# Side chains at a nanobody interface with an RNA ligase

The target is the 2'-5' RNA ligase from Lentisphaerota.

Target sequence: MEELIESPAYIVLDIPSPMAEWIKLVRQRFDEERSRLPAEITLTGSCGTGLISKGQSLREISALLDEAVKKIEPFSAEFGDVQRFENTDIYFLDVKDPEPFRNAHRIISESGIRFEPSPYPYRPHCTLKLRKPPKSVEEFFELFFLQAPKEPFTLNLLSVYSLPGPDSCELLYKSELGRS

Starting nanobody, numbered sequentially along the chain: EVQLQASGGGLVQAGGSLRLSCAASGRISDNYIMAWFRQAPGKEREFVTAIRWGSGKTSYTDSVKGRFTISRDNAKNTVYLEMNSLKPEDTAVYYCATDKLSLRGAASLVAKFKYWGQGTQVTVSS

Co-folded model of the target and the binder:
Amino acid sequence: MEELIESPAYIVLDIPSPMAEWIKLVRQRFDEERSRLPAEITLTGSCGTGLISKGQSLREISALLDEAVKKIEPFSAEFGDVQRFENTDIYFLDVKDPEPFRNAHRIISESGIRFEPSPYPYRPHCTLKLRKPPKSVEEFFELFFLQAPKEPFTLNLLSVYSLPGPDSCELLYKSELGRS
Amino acid sequence: EVQLQASGGGLVQAGGSLRLSCAASGRISDNYIMAWFRQAPGKEREFVTAIRWGSGKTSYTDSVKGRFTISRDNAKNTVYLEMNSLKPEDTAVYYCATDKLSLRGAASLVAKFKYWGQGTQVTVSS
Repeated sequence: MEELIESPAYIVLDIPSPMAEWIKLVRQRFDEERSRLPAEITLTGSCGTGLISKGQSLREISALLDEAVKKIEPFSAEFGDVQRFENTDIYFLDVKDPEPFRNAHRIISESGIRFEPSPYPYRPHCTLKLRKPPKSVEEFFELFFLQAPKEPFTLNLLSVYSLPGPDSCELLYKSELGRS
Repeated sequence: EVQLQASGGGLVQAGGSLRLSCAASGRISDNYIMAWFRQAPGKEREFVTAIRWGSGKTSYTDSVKGRFTISRDNAKNTVYLEMNSLKPEDTAVYYCATDKLSLRGAASLVAKFKYWGQGTQVTVSS
């Protein structure tokens, strides 16, 4: 029996340890509601290519994804500065070199998986705070001038997540980047 | 240990411009924030603008955005505040301050800064 995706679903690059733990600590300070969520860098969903369209089978999506990731070599990444999306209360870490992310995004977008459209251009990022402004000038200052650890980290894993409800995030599939 | 010297204040007509300077003694670490605060008579000291020494990343309070510009000169160990389109409401003693920041906050933004310069008076007449 083939299982269809019926909840919002999206694709991300997994942030490895120890950077993942640092992201979760930052979220505990500035957006505790998100502190339980995985530390990840967006590939689809919020910008560029949108959510995975409903009614597709997980088996088919997984197979298409496994073929696509063969074309994406693992790569080294570094975070840039904290930024805010204009006219929002969304604070995120930018990446220093977006080109490997744009390449991965393009390959996934062209994989054959069906995606909803998004009105926003693709911008690789890791969200730190969502929906609520900082509670004070002090909190804004601490968040805006926050510096991520400068150590590079390797991106070699891609995950498909779903959000079946407002407080839950489920891992559906994981795929390893690179050629075999 | 850092010593700061603010200068460049004066009397100017509304709509005019001034440039403030804040010279620092010794080397400023890349992770330090250099900030300007101001205090009008009878009011609390308030944040105006800041710049991270190493990266040059800036922030401005809303009332000065588009009118004030903070910059730094690494060779002179100095931060500048270019103030344009000045209003009588900008009248205050302006202070520069510096510290490094961490994730753990203080009770107020003023309390987060350890090193302070002497103030320089800016007076904007109507």

Structures and outcomes alike are computed rather than measured, with each effect drawn from a comparison of predicted interfaces.

## 1. Asn31Asp and Leu109Phe

What happens when the nanobody takes Asn31Asp in CDR1 and Leu109Phe in CDR3? The variant is a better predicted binder and becomes the parent sequence, the design on which later replacements are made and judged.

Asn31 only grazes the target's Gln147, whereas Asp31 lies against Lys150, a plausible partner for its negative charge. Phe109 keeps leucine's contacts with the target's Glu138 and Phe141, and its broader ring also reaches Glu142. The pose shifts too, and neither replacement can be credited alone.

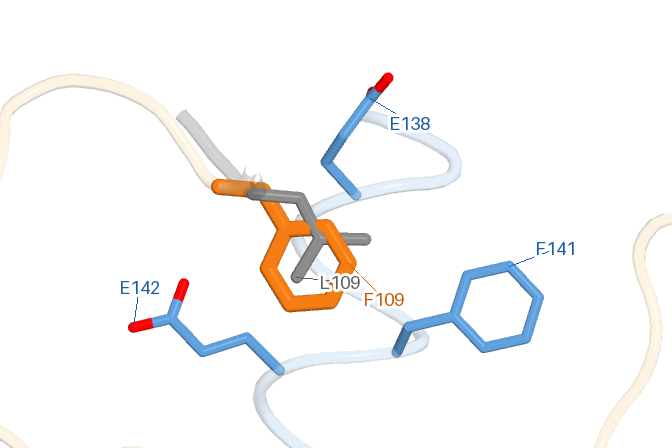
Leu109Phe near target Glu138, Phe141 and Glu142, with the old binder laid onto the new pose, the old side chain gray, the new one orange and target residues blue. Here and below, any dashes link polar atoms that lie close in one sampled model; the description keeps to bonds found in a majority of the models.

## 2. Leu101Ile

Does moving a methyl branch, as Leu101Ile does in CDR3, make a difference? It gives a better predicted binder, and the replacement is carried forward.

Leu101 touches the target's Phe145. Ile101 also meets Glu142 and Leu146, and its backbone forms a hydrogen bond with that of target Gln147. Nearby, the binder's Arg52 gains a hydrogen bond to Gln147. Branching closer to the backbone may hold the loop in a shape that suits the end of this target helix.

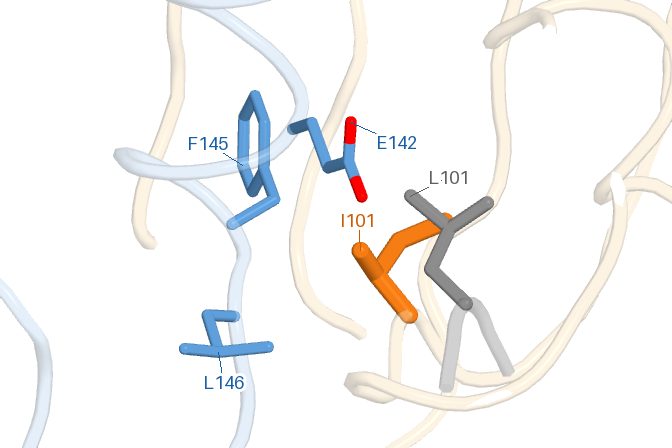
Leu101Ile beside target Glu142, Phe145 and Leu146.

## 3. Asp31Leu

What if Asp31Leu trades a charge in CDR1 for a hydrocarbon of similar shape? This is a far poorer predicted binder, so Asp31 stays.

Asp31 rests against the target's Gln147 and Lys150, while the variant cannot be placed reliably. The likely reason is that leucine offers these polar loop residues neither a charge nor a hydrogen-bonding group.

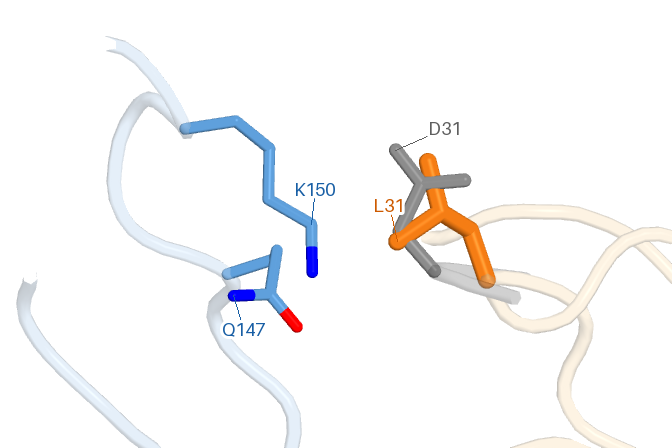
Asp31Leu with target Gln147 and Lys150.

## 4. Leu103Val

How does CDR3 respond to the shorter side chain of Leu103Val? The variant is about as good a predicted binder as the parent sequence, which keeps leucine.

Both residues sit against Leu25, Val26 and Arg29 on a target helix, and valine also touches Trp22. This largely hydrophobic patch seems to accept either aliphatic side chain.

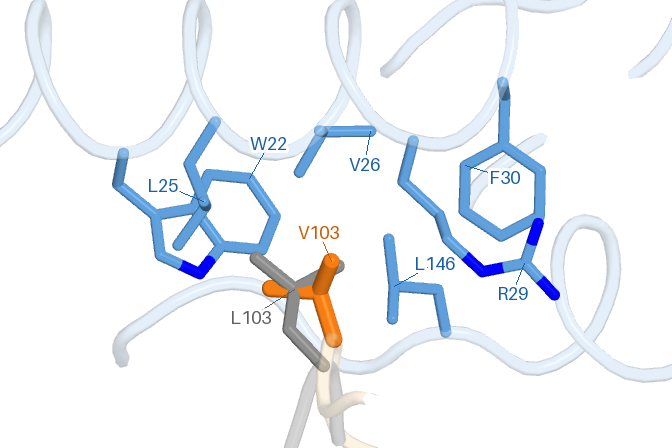
Leu103Val among target Trp22, Leu25, Val26, Arg29, Phe30 and Leu146.

## 5. Lys57Trp

What does a large aromatic ring, introduced by Lys57Trp, do in CDR2? It makes the nanobody a much poorer predicted binder and is dropped.

Lys57 runs along the target's Asp81, Phe144 and Phe145 and donates hydrogen bonds to the backbone of Val82 and Phe144. With tryptophan, no dependable pose emerges. A rigid ring probably cannot imitate a slender chain that passes the phenylalanines and delivers a charged tip to backbone oxygens.

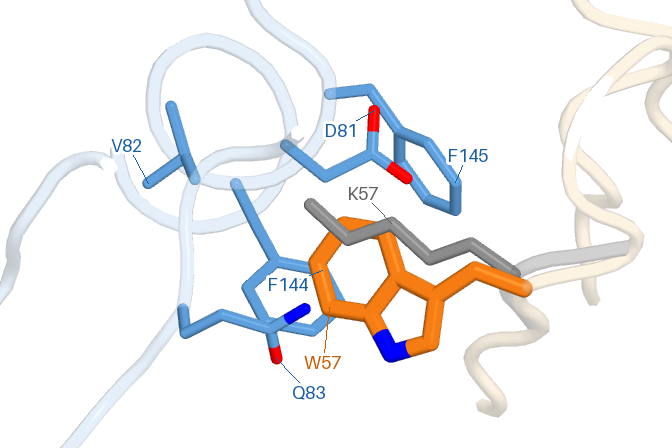
Lys57Trp, with the variant laid onto the earlier pose, near target Asp81, Val82, Phe144 and Phe145.

## 6. Asp30Asn and Leu103Pro

Suppose Asp30Asn in CDR1 is paired with Leu103Pro in CDR3: what follows? A far poorer predicted binder results, and neither is kept.

Asp30 has no lasting contact with the target, while Leu103 leans on the target's Leu25, Val26 and Arg29. The variant's placement is uncertain. Proline restricts the backbone and removes its amide hydrogen, which could distort CDR3, but Asp30Asn may contribute too.

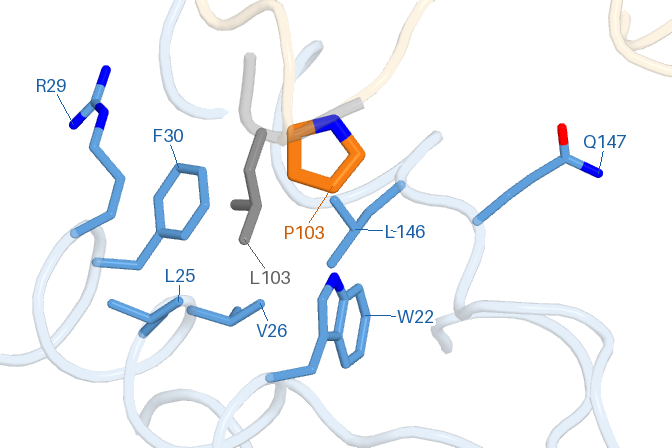
Leu103Pro with target residues including Trp22, Leu25, Val26 and Arg29.

## 7. Ser59Thr and Arg104Tyr

How do Ser59Thr in CDR2 and Arg104Tyr in CDR3 fare together? The parent sequence stands, because this variant is a much poorer predicted binder.

Ser59 nestles against the target's Phe141, Phe144 and Phe145, whereas Arg104 makes no consistent contact. Threonine's extra methyl might crowd the rings, or tyrosine might alter CDR3. With no trustworthy pose and both replacements made at once, the cause stays open.

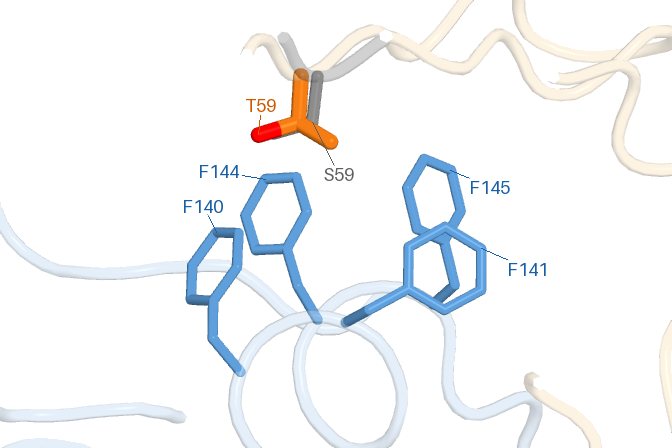
Ser59Thr beside target Phe140, Phe141, Phe144 and Phe145.

## 8. Arg52Asp

What comes of reversing a CDR2 charge with Arg52Asp? The nanobody becomes a far poorer predicted binder, so arginine remains.

Arg52 forms a salt bridge with the target's Asp81 and hydrogen bonds to Gln147 and the backbone of Phe145 and Leu146. The variant finds no convincing position. Aspartate is short, cannot donate those bonds and would presumably repel Asp81.

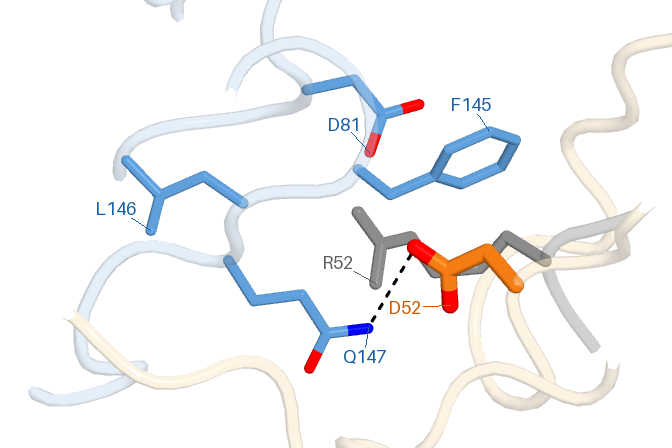
Arg52Asp with target Asp81, Phe145, Leu146 and Gln147.

## 9. Ile33Leu

Does the position of a branch matter for Ile33Leu in CDR1? The variant is neither a clearly better nor a clearly poorer predicted binder, and Ile33 is retained.

Either isomer touches the target's Phe145. Hydrophobic bulk of about this size appears to serve equally well in both shapes.

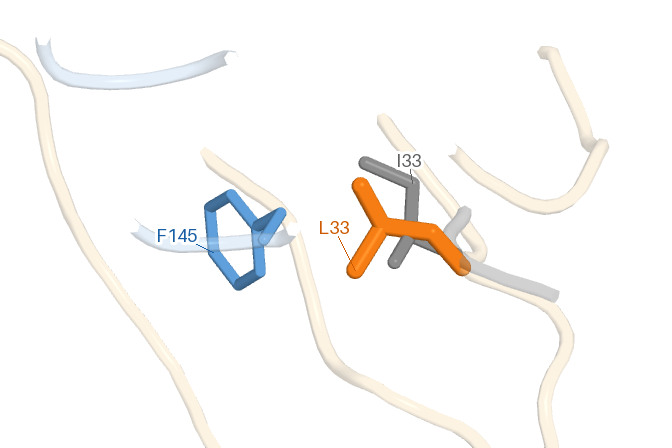
Ile33Leu next to target Phe145.

## 10. Ser55Val and Ser59Leu

What if Ser55Val and Ser59Leu make CDR2 more hydrophobic? Together they yield a poorer predicted binder, and both serines stay.

Ser55 forms a hydrogen bond with the target's Asp81, which valine's side chain cannot make. Leu59 keeps serine's contacts with the target's Phe141, Phe144 and Phe145 and adds Phe140, while the binder's Lys57 loses touch with Asp81. The added hydrophobic contact may not repay the losses around Asp81, though the replacements are not tested separately.

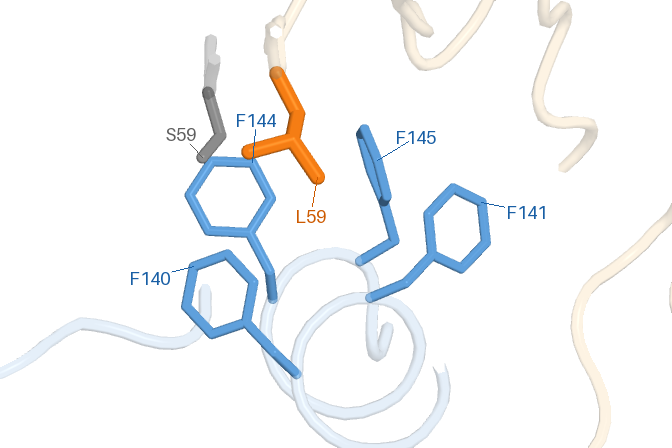
Ser59Leu among target Phe140, Phe141, Phe144 and Phe145.

## 11. Arg52Tyr

How does a ring with a hydroxyl serve in CDR2, as Arg52Tyr? This variant is a much poorer predicted binder and is set aside.

No reliable pose is found. Tyrosine can donate a hydrogen bond, but it cannot reproduce arginine's salt bridge to the target's Asp81 or its spread of bonds to Phe145, Leu146 and Gln147. Taken with Arg52Asp, this suggests a need for a long, positive hydrogen-bond donor.

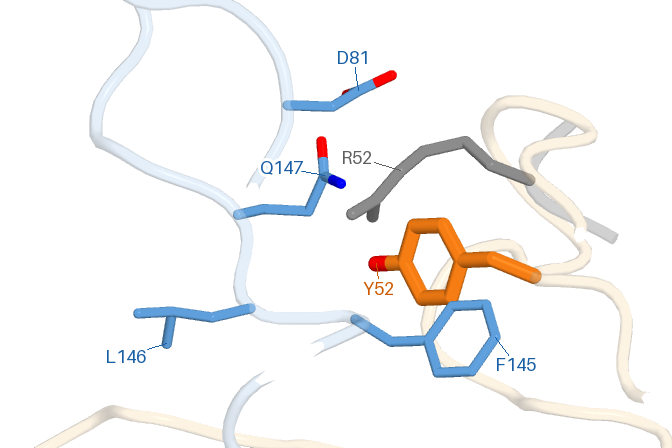
Arg52Tyr near target Asp81, Phe145, Leu146 and Gln147.

## 12. Asp31Glu and Phe109Leu

What happens when Asp31Glu lengthens the CDR1 acid and Phe109Leu restores the original CDR3 residue? We get a poorer predicted binder, leaving the parent sequence unchanged.

Asp31 contacts the target's Gln147 and Lys150, but Glu31 merely brushes Gln147, so charge alone seems not to secure the lysine contact. Leu109 still meets the target's Glu138 and Phe141 and adds a backbone hydrogen bond to Glu138, yet loses Glu142. The binder's Ile101 also loses its backbone bond to Gln147. Either replacement could be responsible.

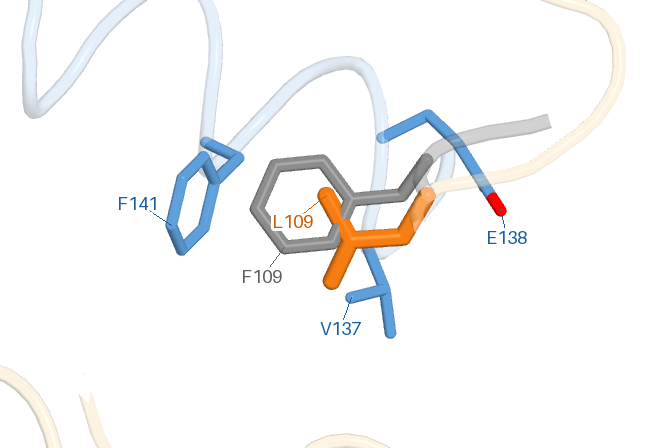
Phe109Leu near target Val137, Glu138 and Phe141, with the old binder laid onto the new pose.

## 13. Asp99Thr

What is the effect of removing a CDR3 charge with Asp99Thr? The result is a better predicted binder, and Thr99 joins the parent sequence.

Neither residue touches the target consistently, so contacts do not explain the gain. Threonine might favor a useful loop shape, or losing a negative charge might suit the target's acidic helix, but both ideas are conjecture.

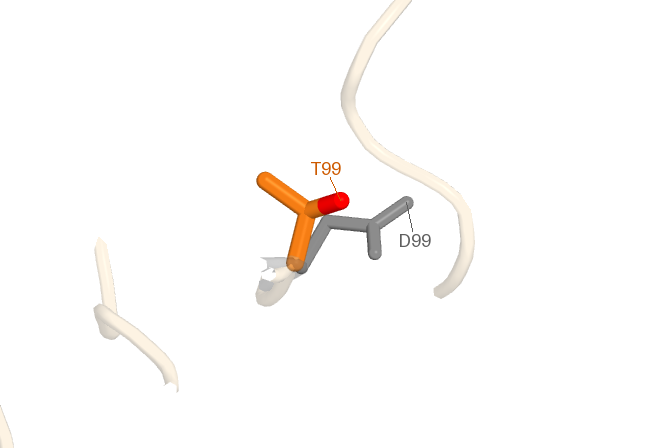
Asp99Thr, with no target residue close enough to be drawn.

## 14. Ser102Tyr

How does CDR3 take the added bulk of Ser102Tyr? The variant is a poorer predicted binder, so serine is kept.

Ser102 skims the target's Leu146, while tyrosine finds no steady partner. The nanobody shifts, bringing its framework residues Phe37 and Phe47 against the target's Val137 and Phe140, respectively. Meanwhile its Arg52 loses the salt bridge to Asp81 and the bond to the Leu146 backbone, which plausibly outweighs those gains.

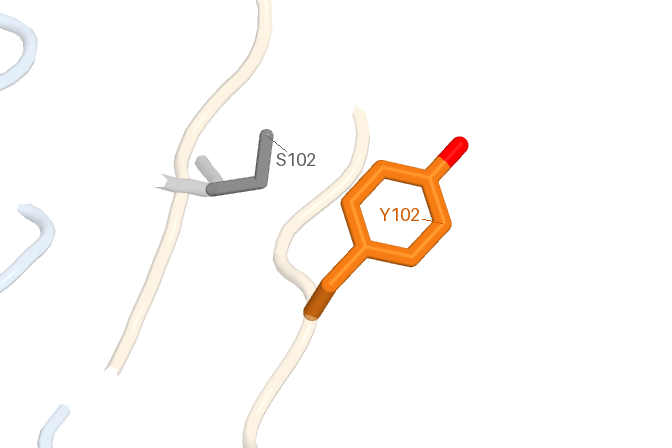
Ser102Tyr, with the old binder laid onto the new pose and no target residue near enough to be drawn.

## 15. Ala50Asn and Ser102Gly

Where do Ala50Asn in CDR2 and Ser102Gly in CDR3 lead? They produce a far poorer predicted binder, and neither is adopted.

Ala50 sits against the target's Phe145 and Ser102 lightly touches Leu146, but the variant has no well-defined pose. Asparagine may be too large and polar beside the ring, glycine may loosen CDR3, or both may matter.

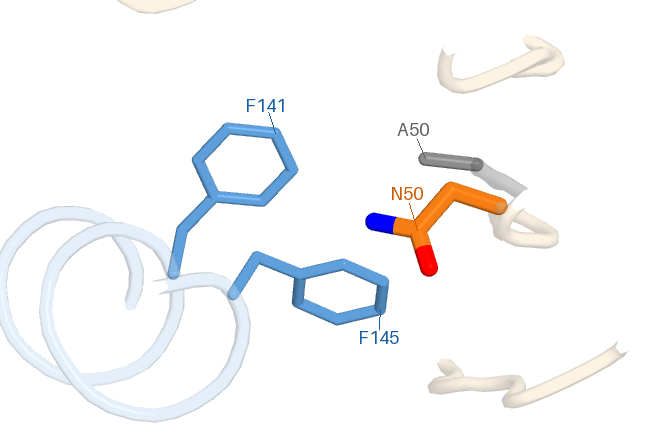
Ala50Asn beside target Phe141 and Phe145.

## 16. Lys112Met

What if Lys112Met keeps a long side chain in CDR3 but removes its charge? That makes a poorer predicted binder, and lysine stays.

Lys112 forms a salt bridge with the target's Glu142. Methionine still touches Glu142 and reaches Glu138 and Phe141 as well, but cannot pair charges. The binder's Ser59 also loses contact with Phe141 and Phe144. The salt bridge appears to be worth more than methionine's wider contact.

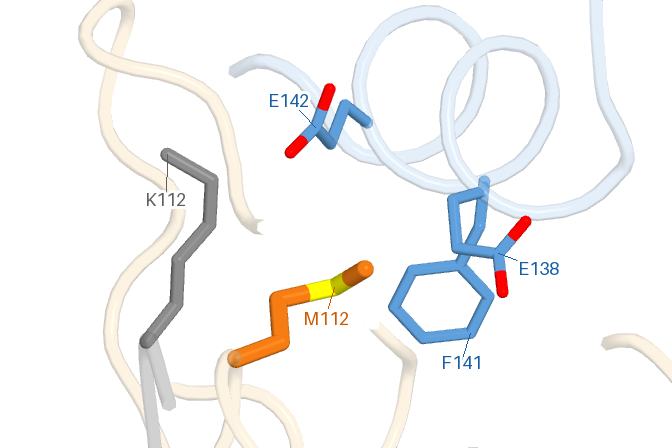
Lys112Met with target Glu138, Phe141 and Glu142.

## 17. Lys100Thr and Lys112Met

How does Lys112Met behave alongside Lys100Thr, also in CDR3? The combination is a poorer predicted binder than the parent sequence and is not kept.

Lys100 lies against the target's Gln147, a contact threonine gives up. Met112 again exchanges the Glu142 salt bridge for broader contact, and the binder's Arg52 loses its bonds to Asp81 and Gln147. Since Lys112Met is unfavorable alone, the share due to Lys100Thr is unclear.

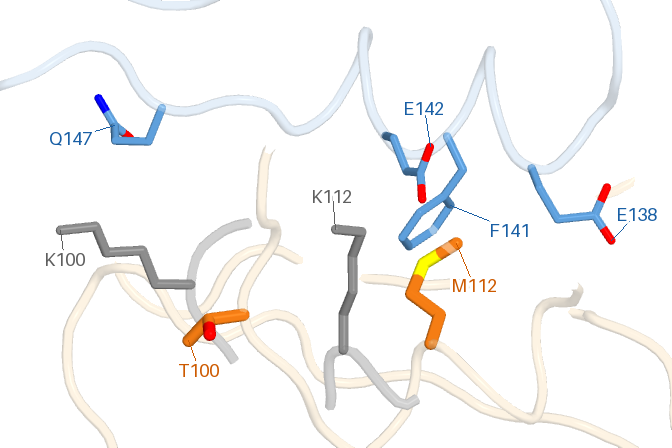
Lys112Met and Lys100Thr with target Glu138, Phe141, Glu142 and Gln147.

## What this target asks of a binder

The best design overall is variant 13, carrying Asn31Asp, Asp99Thr, Leu101Ile and Leu109Phe. It is a far better predicted binder than the starting nanobody, and its interface is modelled with moderate confidence.

Final sequence: EVQLQASGGGLVQAGGSLRLSCAASGRISDDYIMAWFRQAPGKEREFVTAIRWGSGKTSYTDSVKGRFTISRDNAKNTVYLEMNSLKPEDTAVYYCATTKISLRGAASFVAKFKYWGQGTQVTVSS

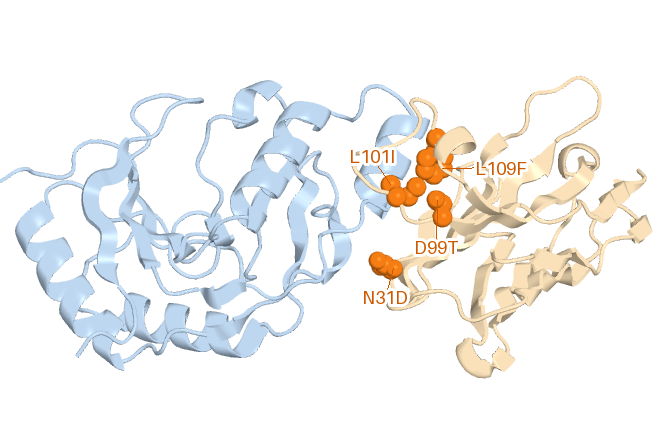
The whole final complex, with the target pale blue, the binder pale orange and side chains that differ from the start as orange spheres.

The predictions favor a binder that covers the target's Phe141, Phe144 and Phe145 and anchors itself with polar bonds around them. The cover comes from the binder's small Ala50 and Ser59, aromatic Phe47 and Phe109, and aliphatic Ile33 and Ile101. Isoleucine is preferred to leucine at 101, while either serves at 33. Leucine or valine at 103 suits the target's patch around Leu25 and Val26.

Among the binder's polar residues, the clearest preferences are long, positive side chains: Arg52 and Lys57 facing the target's Asp81 and exposed backbone, and Lys112 facing Glu142. A short acid at 31 appears to suit target Lys150, and the hydroxyl of Ser55 bonds to Asp81. Threonine is favored over aspartate at 99, despite having no steady contact.

The predictions argue against an acid at 52, tyrosine at 52 or 102, tryptophan at 57, leucine at 31 and methionine at 112. Larger residues at 50 or 59, valine at 55, glycine at 102 and proline at 103 are also suspect, though seen only in paired replacements. Above all, the predictions favor refining the hydrophobic fit while keeping the surrounding salt bridges and hydrogen bonds intact.